Biochemist: How does a nanobody grip a helical surface where greasy leucines and alanines lie among charged side chains? It has to cover the hydrocarbon without leaving polar groups buried and unpaired. Our target is an HTH arsR-type domain-containing protein from an unclassified Spirochaetota bacterium.

The target sequence is: MNREGGSLPNPSLEREIVLLHSRVCYGVADPKRVLMLYALEKGRLCVNELAAEVRLPQPAVSRHLRVLRERGLVRTERHGPTIYYSLGDHRLIEALNLLRAVLASRLAAERELAGPGRSGRPQRPKPRTRTRRRT

The starting nanobody is: QVQLQESGGGLVQPGGSLRLSCAASGRISSYNSMSWFRQAPGKEREFVAVAISGSSTTFYADSVQGRFTVSRDDAKNTVYLQMNSLKPEDTAVYYCAILELTASGISLHYWGQGTQVTVSS

Predicted complex (target, then binder):
Amino acid sequence: MNREGGSLPNPSLEREIVLLHSRVCYGVADPKRVLMLYALEKGRLCVNELAAEVRLPQPAVSRHLRVLRERGLVRTERHGPTIYYSLGDHRLIEALNLLRAVLASRLAAERELAGPGRSGRPQRPKPRTRTRRRT
Amino acid sequence: QVQLQESGGGLVQPGGSLRLSCAASGRISSYNSMSWFRQAPGKEREFVAVAISGSSTTFYADSVQGRFTVSRDDAKNTVYLQMNSLKPEDTAVYYCAILELTASGISLHYWGQGTQVTVSS
């Protein structure tokens, strides 16, 4: 049933999307890794500097950097005993910036209902602690 | 912790121009976006424009594309909205908002109190 079930979308495009998913999308599918990419936008950093910038433990940063490096999203340069990391391609930041612009346009609209709308203080204390009752 | 001060609203004739400003004080991540929203009476708040920190990346709602320009001064944590060719349908309260990127994701919405823009025909 799977051979003449209609034409697939462009097969070259389908293969490209599979690679995009596994190489790029997976690398940015974690907010910590995205923040690390932004931290590297300004220049190379070693693990300790990156950990301080993103406020994560060095072992976690090292693990995330390995994921990014294996996918070519960051590069490494050895300088004596220290390894420095830098962006593999700055266009990744440009793409993320566009996605952030899309998110900004949707997120605030979703949080604002016309009903009890108040122009109150900027610190809207939306309860984020899920109050869970289970049975 | 972050306070937003909006200014520049007012009354203007159709075809006129206004420039809104919104300055953020307090500690914010350098990885942020600053946006403008507006809400007309009886309508839902709608997106107007956004500027991404450290970048020339901007994005506009279709209804203002080509007439409004968003810009920012990262050193002052200030976002601007230049509004040209104003129309009566641009009448609304304009709000400034900030989103921050942190290790836990995009979080922390800070909102200003809004500034009234009235375009009288």
């Amino acid at each position: 049933m799977n051979r003449e079930g209609g034409s697939l979308p462009n097969p070259s495009l389908e293969r490209e999307i599979v690679l995009l998913h596994s190489r790029v999308c997976y690398g940015v599918a974690d907010p910590k890794r995205v923040l690390m990419l932004y931290a590297l936008e300004k220049g190379r950093l070693c693990v300790n500097e990156l950990a301080a910038e993103v406020r994560l433990p060095q072992p976690a940063v090292s693990r995330h950097l390995r994921v990014l490096r294996e996918r070519g999203l960051v590069r490494t340069e050895r300088h004596g005993p220290t390894i420095y990391y830098s962006l593999g391609d700055h266009r990744l930041i440009e793409a993320l910036n566009l996605l952030r612009a899309v998110l900004a346009s949707r997120l605030a609209a979703e949080r604002e209902l016309a009903g009890p709308g108040r122009s109150g203080r900027p610190q809207r204390p939306k309860p984020r602690t899920r109050t869970r009752r289970r049975t | 912790q972050v306070q937003l001060q909006e200014s520049g609203g007012g009354l203007v004739q159709p075809g006129g121009s206004l420039r809104l400003s919104c300055a953020a004080s307090g500690r914010i991540s350098s990885y942020n976006s600053m946006s403008w929203f507006r809400q007309a009476p009886g309508k839902e708040r709608e997106f107007v424009a956004v500027a991404i920190s450290g970048s020339s990346t901007t994005f506009y709602a279709d209804s203002v594309q080509g007439r409004f320009t968003v810009s920012r001064d990262d050193a002052k944590n200030t976002v601007y909205l230049q509004m040209n060719s104003l129309k009566p349908e641009d009448t609304a309260v304009y709000y400034c908002a900030i989103l921050e990127l942190t290790a836990s994701g995009i979080s922390l919405h800070y909102w200003g109190q809004g500034t009234q823009v009235t375009v009288s025909s």

Structural biologist: Residues are numbered sequentially along each chain, with no antibody numbering scheme. All structures and changes in binding here are computed, and none has been checked by measurement. Each round is compared with the baseline, the best design up to that point.

Biochemist: Round one makes Y31W in the binder's CDR1 and I106E in CDR3. What happens?

Structural biologist: Predicted binding is weaker. Binder Tyr31 lies against target Leu35, Tyr38 and Ala39 and hydrogen-bonds to Glu53, while binder Ile106 touches target Leu103. The variant cannot be placed reliably. Tryptophan lacks the hydroxyl and glutamate brings charge to a greasy contact, so either could be responsible.

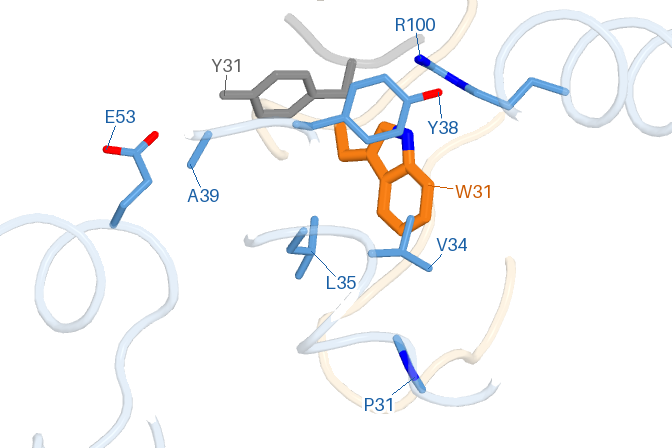
Y31W near target Leu35, Tyr38, Ala39 and Glu53, with the old side chain gray, the new one orange and target residues blue. In every panel, a dashed line is a polar contact in that particular model; only those that persist from model to model count as bonds in the text.

Biochemist: What about L101V, in CDR3?

Structural biologist: It also weakens predicted binding. Binder Leu101 rests on target Leu35 and Tyr38, and with valine the complex becomes uncertain. Valine is just as nonpolar but shorter, so it may not reach that patch.

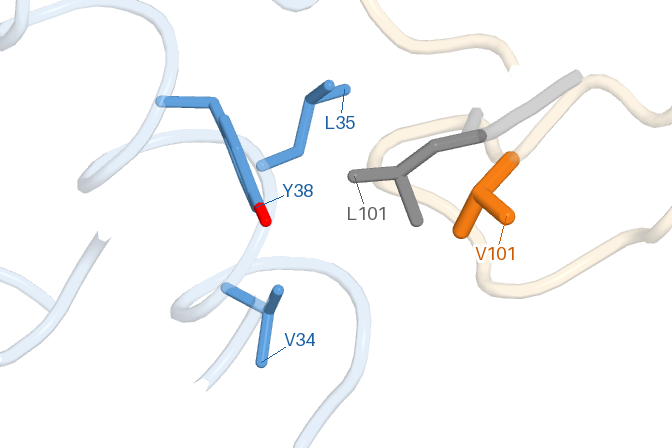
L101V overlaid on the earlier pose, beside target Val34, Leu35 and Tyr38.

Biochemist: And S104T with G105R, further along that loop?

Structural biologist: Predicted binding is essentially unchanged, so the baseline stays. The original residues only graze target Pro31, and in the shifted pose neither replacement makes a lasting contact. These positions seem peripheral.

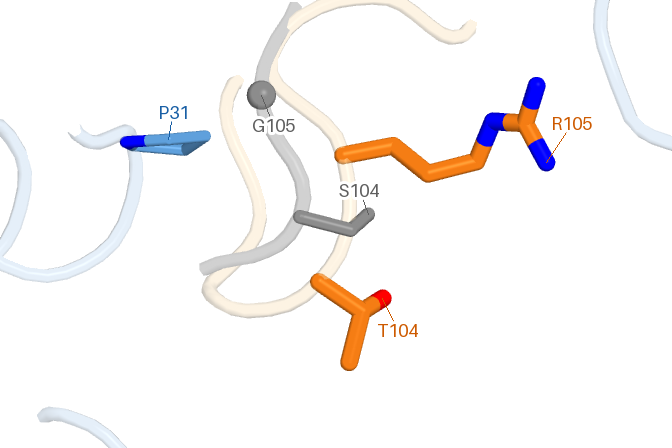
S104T and G105R, with target Pro31.

Biochemist: What does T57A do in CDR2?

Structural biologist: It strengthens predicted binding and enters the baseline. Both threonine and alanine sit against target Asn97. The pose shifts, so a smaller side chain may let the loop settle better, though the contact itself doesn't explain the gain.

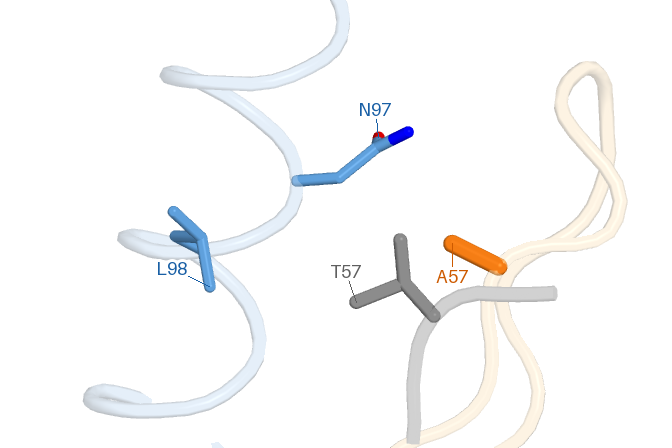
T57A beside target Asn97 and Leu98.

Biochemist: Next comes A57P, with L99F in CDR3.

Structural biologist: Predicted binding is much weaker. In the baseline, binder Ala57 meets target Asn97, and binder Leu99 meets target Leu103 and Leu107. No dependable arrangement emerges for the variant. Proline could strain the backbone, or phenylalanine could crowd the helix.

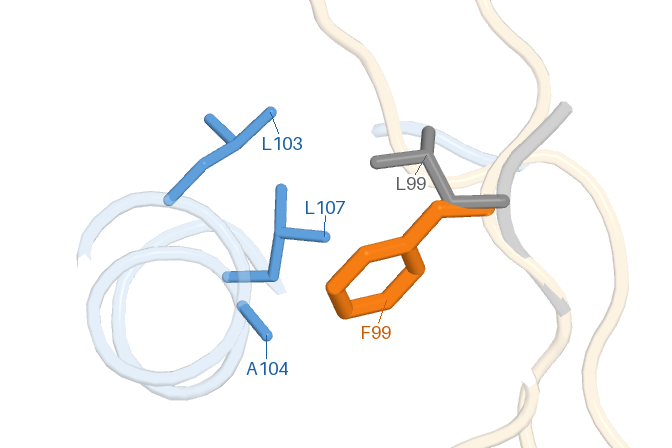
L99F overlaid on the earlier pose, near target Leu103, Ala104 and Leu107.

Biochemist: Suppose L99F comes with A57T instead?

Structural biologist: The prediction is again weaker binding, though less severely. Binder Phe99 keeps target Leu107 but trades Leu103 for Ala104. Binder Thr57 still touches target Asn97, but the pose moves and binder Phe59 loses target Asn97 and Leu98. Since this undoes a favorable edit, I can't blame Phe99 alone.

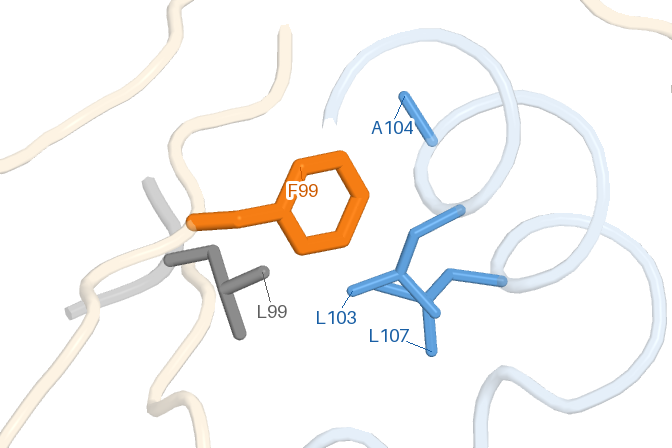
L99F among target Leu103, Ala104 and Leu107.

Biochemist: How does S55Y fare, in CDR2?

Structural biologist: Predicted binding drops sharply. Binder Ser55 hydrogen-bonds to target Asn97, whereas the tyrosine variant has no trustworthy placement. Tyrosine carries a hydroxyl too, but on a long, rigid ring that may not fit here.

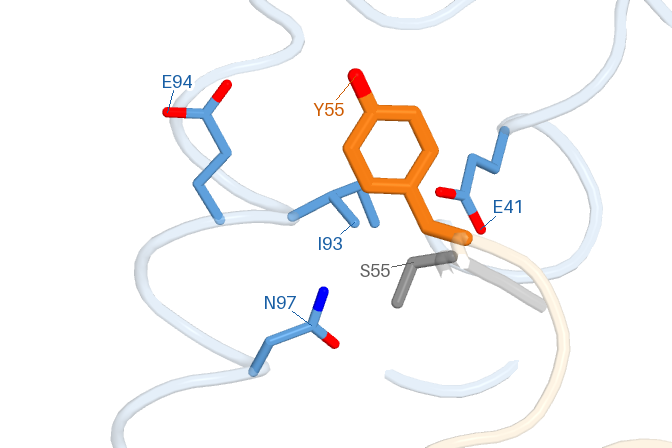
S55Y overlaid on the earlier pose, near target Glu41, Ile93, Glu94 and Asn97.

Biochemist: And Y31D on its own?

Structural biologist: Much weaker binding is predicted, and the binder's position becomes uncertain. Aspartate removes the ring that covers target Leu35, Tyr38 and Ala39. It also replaces a hydrogen-bond donor to target Glu53 with a negative charge that probably repels it.

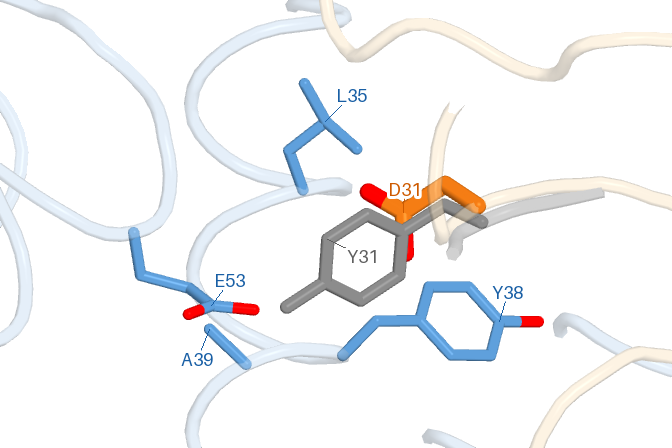
Y31D overlaid on the earlier pose, near target Leu35, Tyr38, Ala39 and Glu53.

Biochemist: What about S33D in CDR1 together with S55N?

Structural biologist: Predicted binding is stronger, and both edits carry forward. Binder Ser33 only brushes target Arg100, while Asp33 forms a salt bridge with it in a shifted pose. Binder Asn55 gives up the hydrogen bond to target Asn97 and finds no regular partner. The salt bridge is the likelier source of the gain, though the edits aren't separated. That hydrogen bond looks dispensable, which points to bulk as tyrosine's problem.

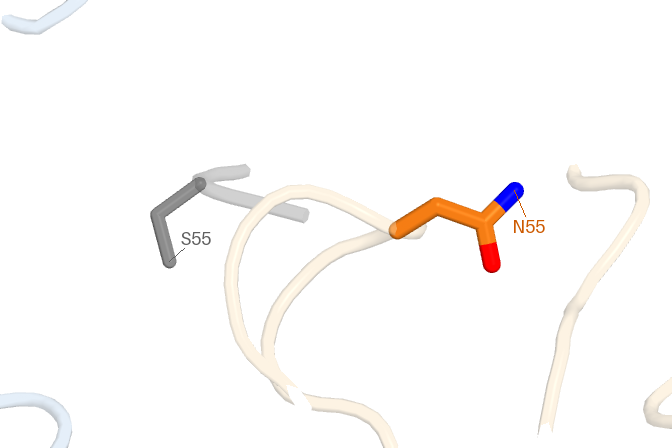
S55N with the old binder overlaid on the new pose and no target residue near enough to draw.

Biochemist: Then D33A, with S53G in CDR2?

Structural biologist: That pair makes predicted binding far weaker. Binder Ala33 cannot form the salt bridge and hardly reaches target Arg100, and Gly53 loses serine's faint contact with the same arginine. The pose shifts, and binder Leu101 comes off target Tyr38. Lost charge pairing and a floppier loop could both contribute.

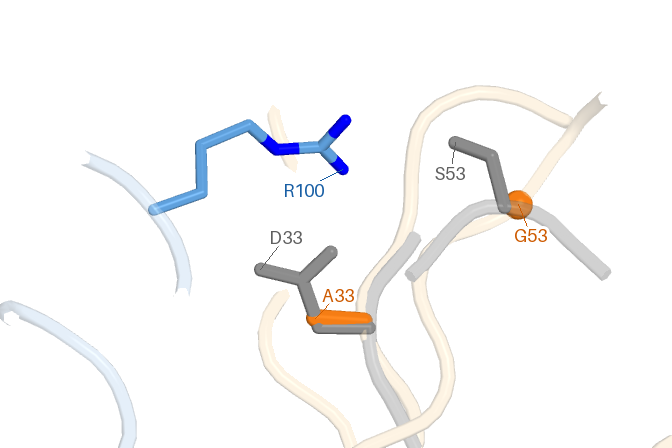
D33A and S53G, with target Arg100.

Biochemist: How about Y31F, with A103P in CDR3?

Structural biologist: Predicted binding weakens. Binder Phe31 keeps target Leu35 and Tyr38 but loses Ala39 and, having no hydroxyl, the hydrogen bond to Glu53. Binder Pro103 adds target Leu35 to alanine's contact with Leu56, yet binder Leu101 leaves target Tyr38 as the pose moves. I suspect the missing hydroxyl, although proline may also reshape the loop.

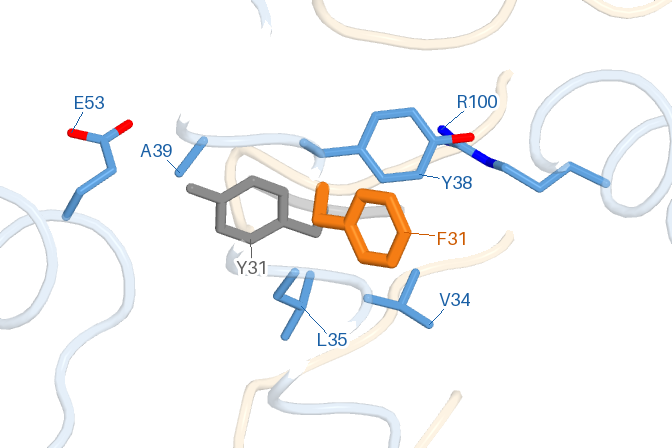
Y31F near target Leu35, Tyr38, Ala39 and Glu53.

Biochemist: What do T102L and H109P do, both in CDR3?

Structural biologist: They give stronger predicted binding and join the baseline. Binder Thr102 skims target Pro31 and Leu35, and Leu102 skims only Pro31. Binder Pro109 touches target Leu107 and Leu113, just as histidine does. The pose shifts, but these contacts offer no explanation. Proline might hold the loop in a useful shape, though either edit could matter.

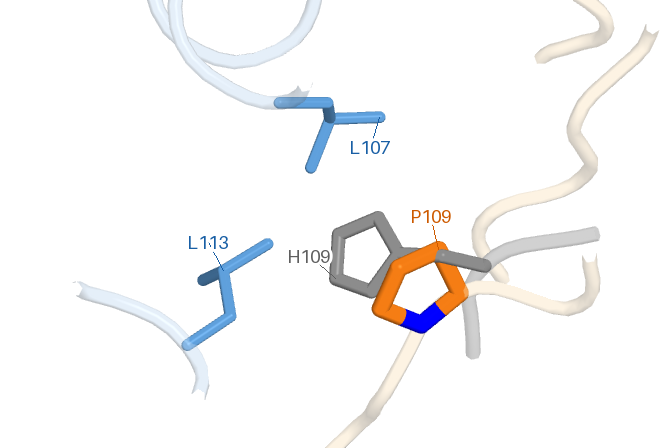
H109P against target Leu107 and Leu113.

Biochemist: And P109I from there?

Structural biologist: Predicted binding is far weaker. Binder Ile109 keeps target Leu107 but loses Leu113, and in the altered pose binder Leu101 moves from target Tyr38 to Arg100. Isoleucine is amply hydrophobic, so proline's contribution may be its compact shape or backbone restraint.

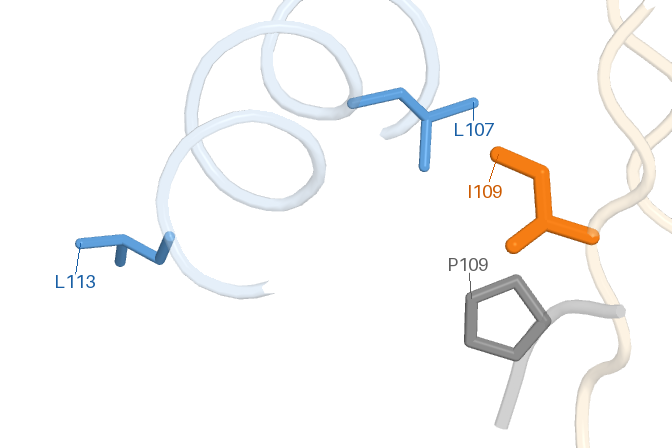
P109I, with target Leu107 and Leu113.

Biochemist: What does L101F do?

Structural biologist: It leaves predicted binding weaker. Binder Phe101 abandons target Leu35 and Tyr38 for Leu103. The shifted pose brings binder Trp111 onto target Ala108, apparently without compensating. With both valine and phenylalanine disfavored, the patch seems to suit leucine's length and shape.

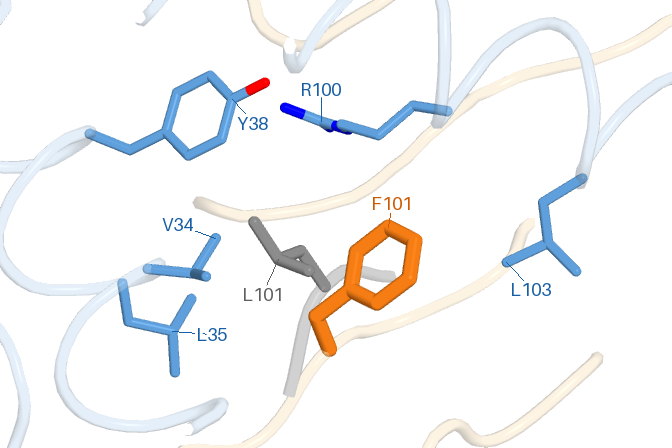
L101F among target Val34, Leu35, Tyr38, Arg100 and Leu103.

Biochemist: What if P109I is paired with G54A in CDR2?

Structural biologist: Binding is predicted to be weaker than the baseline's, by less than with P109I alone. Binder position 54 has no persistent target contact as glycine or alanine, so any cushioning is probably indirect. Binder Ile109 now keeps both target Leu107 and Leu113, but binder Leu101 again swaps target Tyr38 for Arg100. That displacement, common to both variants, may be the shared cost.

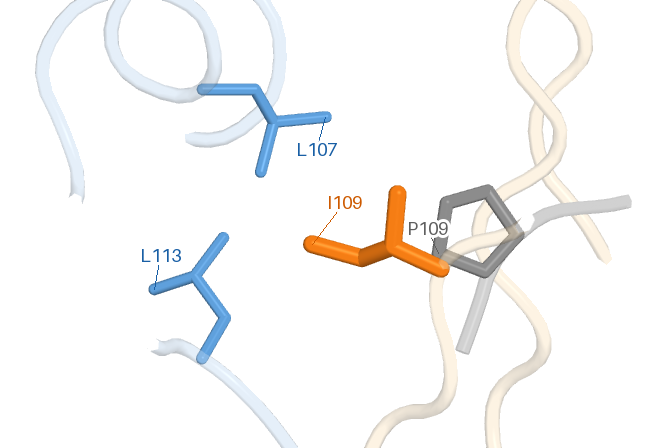
P109I in the G54A variant, with target Leu107 and Leu113.

Biochemist: And D33T with S53Q?

Structural biologist: Predicted binding grows stronger, making this the new baseline. By this stage binder Asp33 only grazes target Arg100, as does Ser53, so there is no steady salt bridge to lose. In the new pose, Thr33 nestles against the arginine, while Gln53 hydrogen-bonds to it and leans on target Tyr38. Arginine has a hydrocarbon stem and a polar tip, and this pair plausibly serves both, though the credit can't be divided.

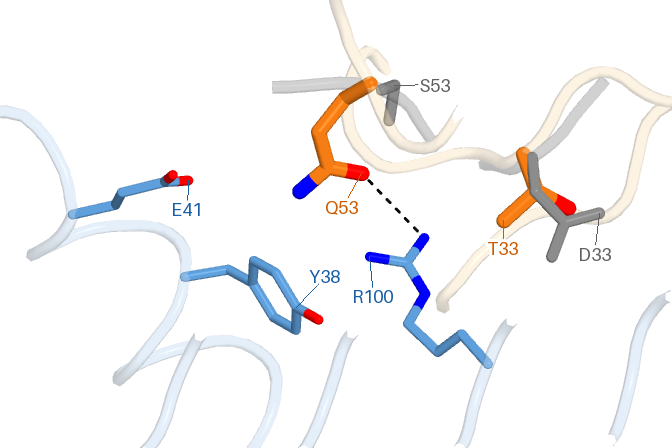
S53Q and D33T near target Tyr38, Glu41 and Arg100.

Biochemist: What about T33W with A103Y?

Structural biologist: Predicted binding becomes much weaker. Binder Thr33 sits against target Arg100, and binder Ala103 lightly touches target Pro31, Lys32, Leu35 and Leu56. With large rings at both positions, no reliable complex emerges. Crowding at either is a reasonable guess.

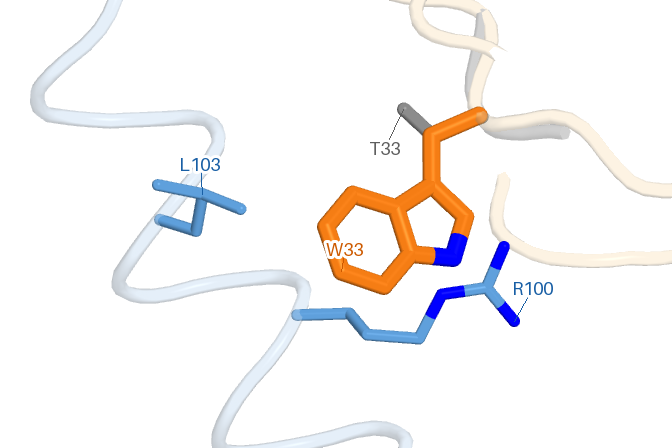
T33W overlaid on the earlier pose, near target Arg100 and Leu103.

Biochemist: Which design comes out best overall?

Structural biologist: The baseline established by D33T and S53Q. Relative to the start it carries S33T, S53Q, S55N, T57A, T102L and H109P. Its predicted binding is far stronger, and its interface is modelled with confidence.

Its sequence is: QVQLQESGGGLVQPGGSLRLSCAASGRISSYNTMSWFRQAPGKEREFVAVAIQGNSATFYADSVQGRFTVSRDDAKNTVYLQMNSLKPEDTAVYYCAILELLASGISLPYWGQGTQVTVSS

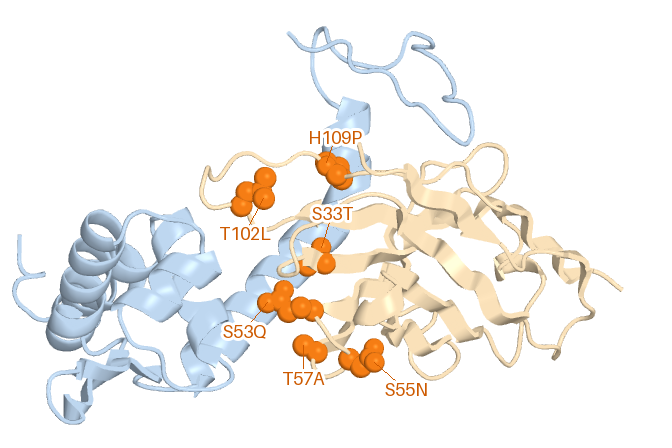
The whole final complex, with the target pale blue, the binder pale orange and side chains that differ from the start as orange spheres.

Biochemist: So what does this target want from a binder?

Structural biologist: The predictions favor nonpolar coverage with well-placed polar partners. Around target Leu35 and Tyr38, they favor binder Tyr31, whose hydroxyl reaches target Glu53, and binder Leu101, whose departure from Tyr38 repeatedly accompanies weaker predicted binding. At target Arg100, they favor compact Thr33 together with hydrogen-bonding Gln53.

Along the target helix from Asn97 to Ala108, they favor small Ala57, aliphatic Leu99 and rigid Pro109. Binder Val50, Ile52 and Phe59 complete that surface with framework Phe37, Arg45, Phe47 and Trp111, though none of those is varied here. Binder Arg27 remains near target Arg55, an untested possible repulsion.

On the binder, the predictions argue against negative charge at 31, a shorter or aromatic side chain at 101, a large ring at 55 and isoleucine at 109. Large rings at 33, 99 and 103 also look unpromising, although that evidence comes only from combined edits.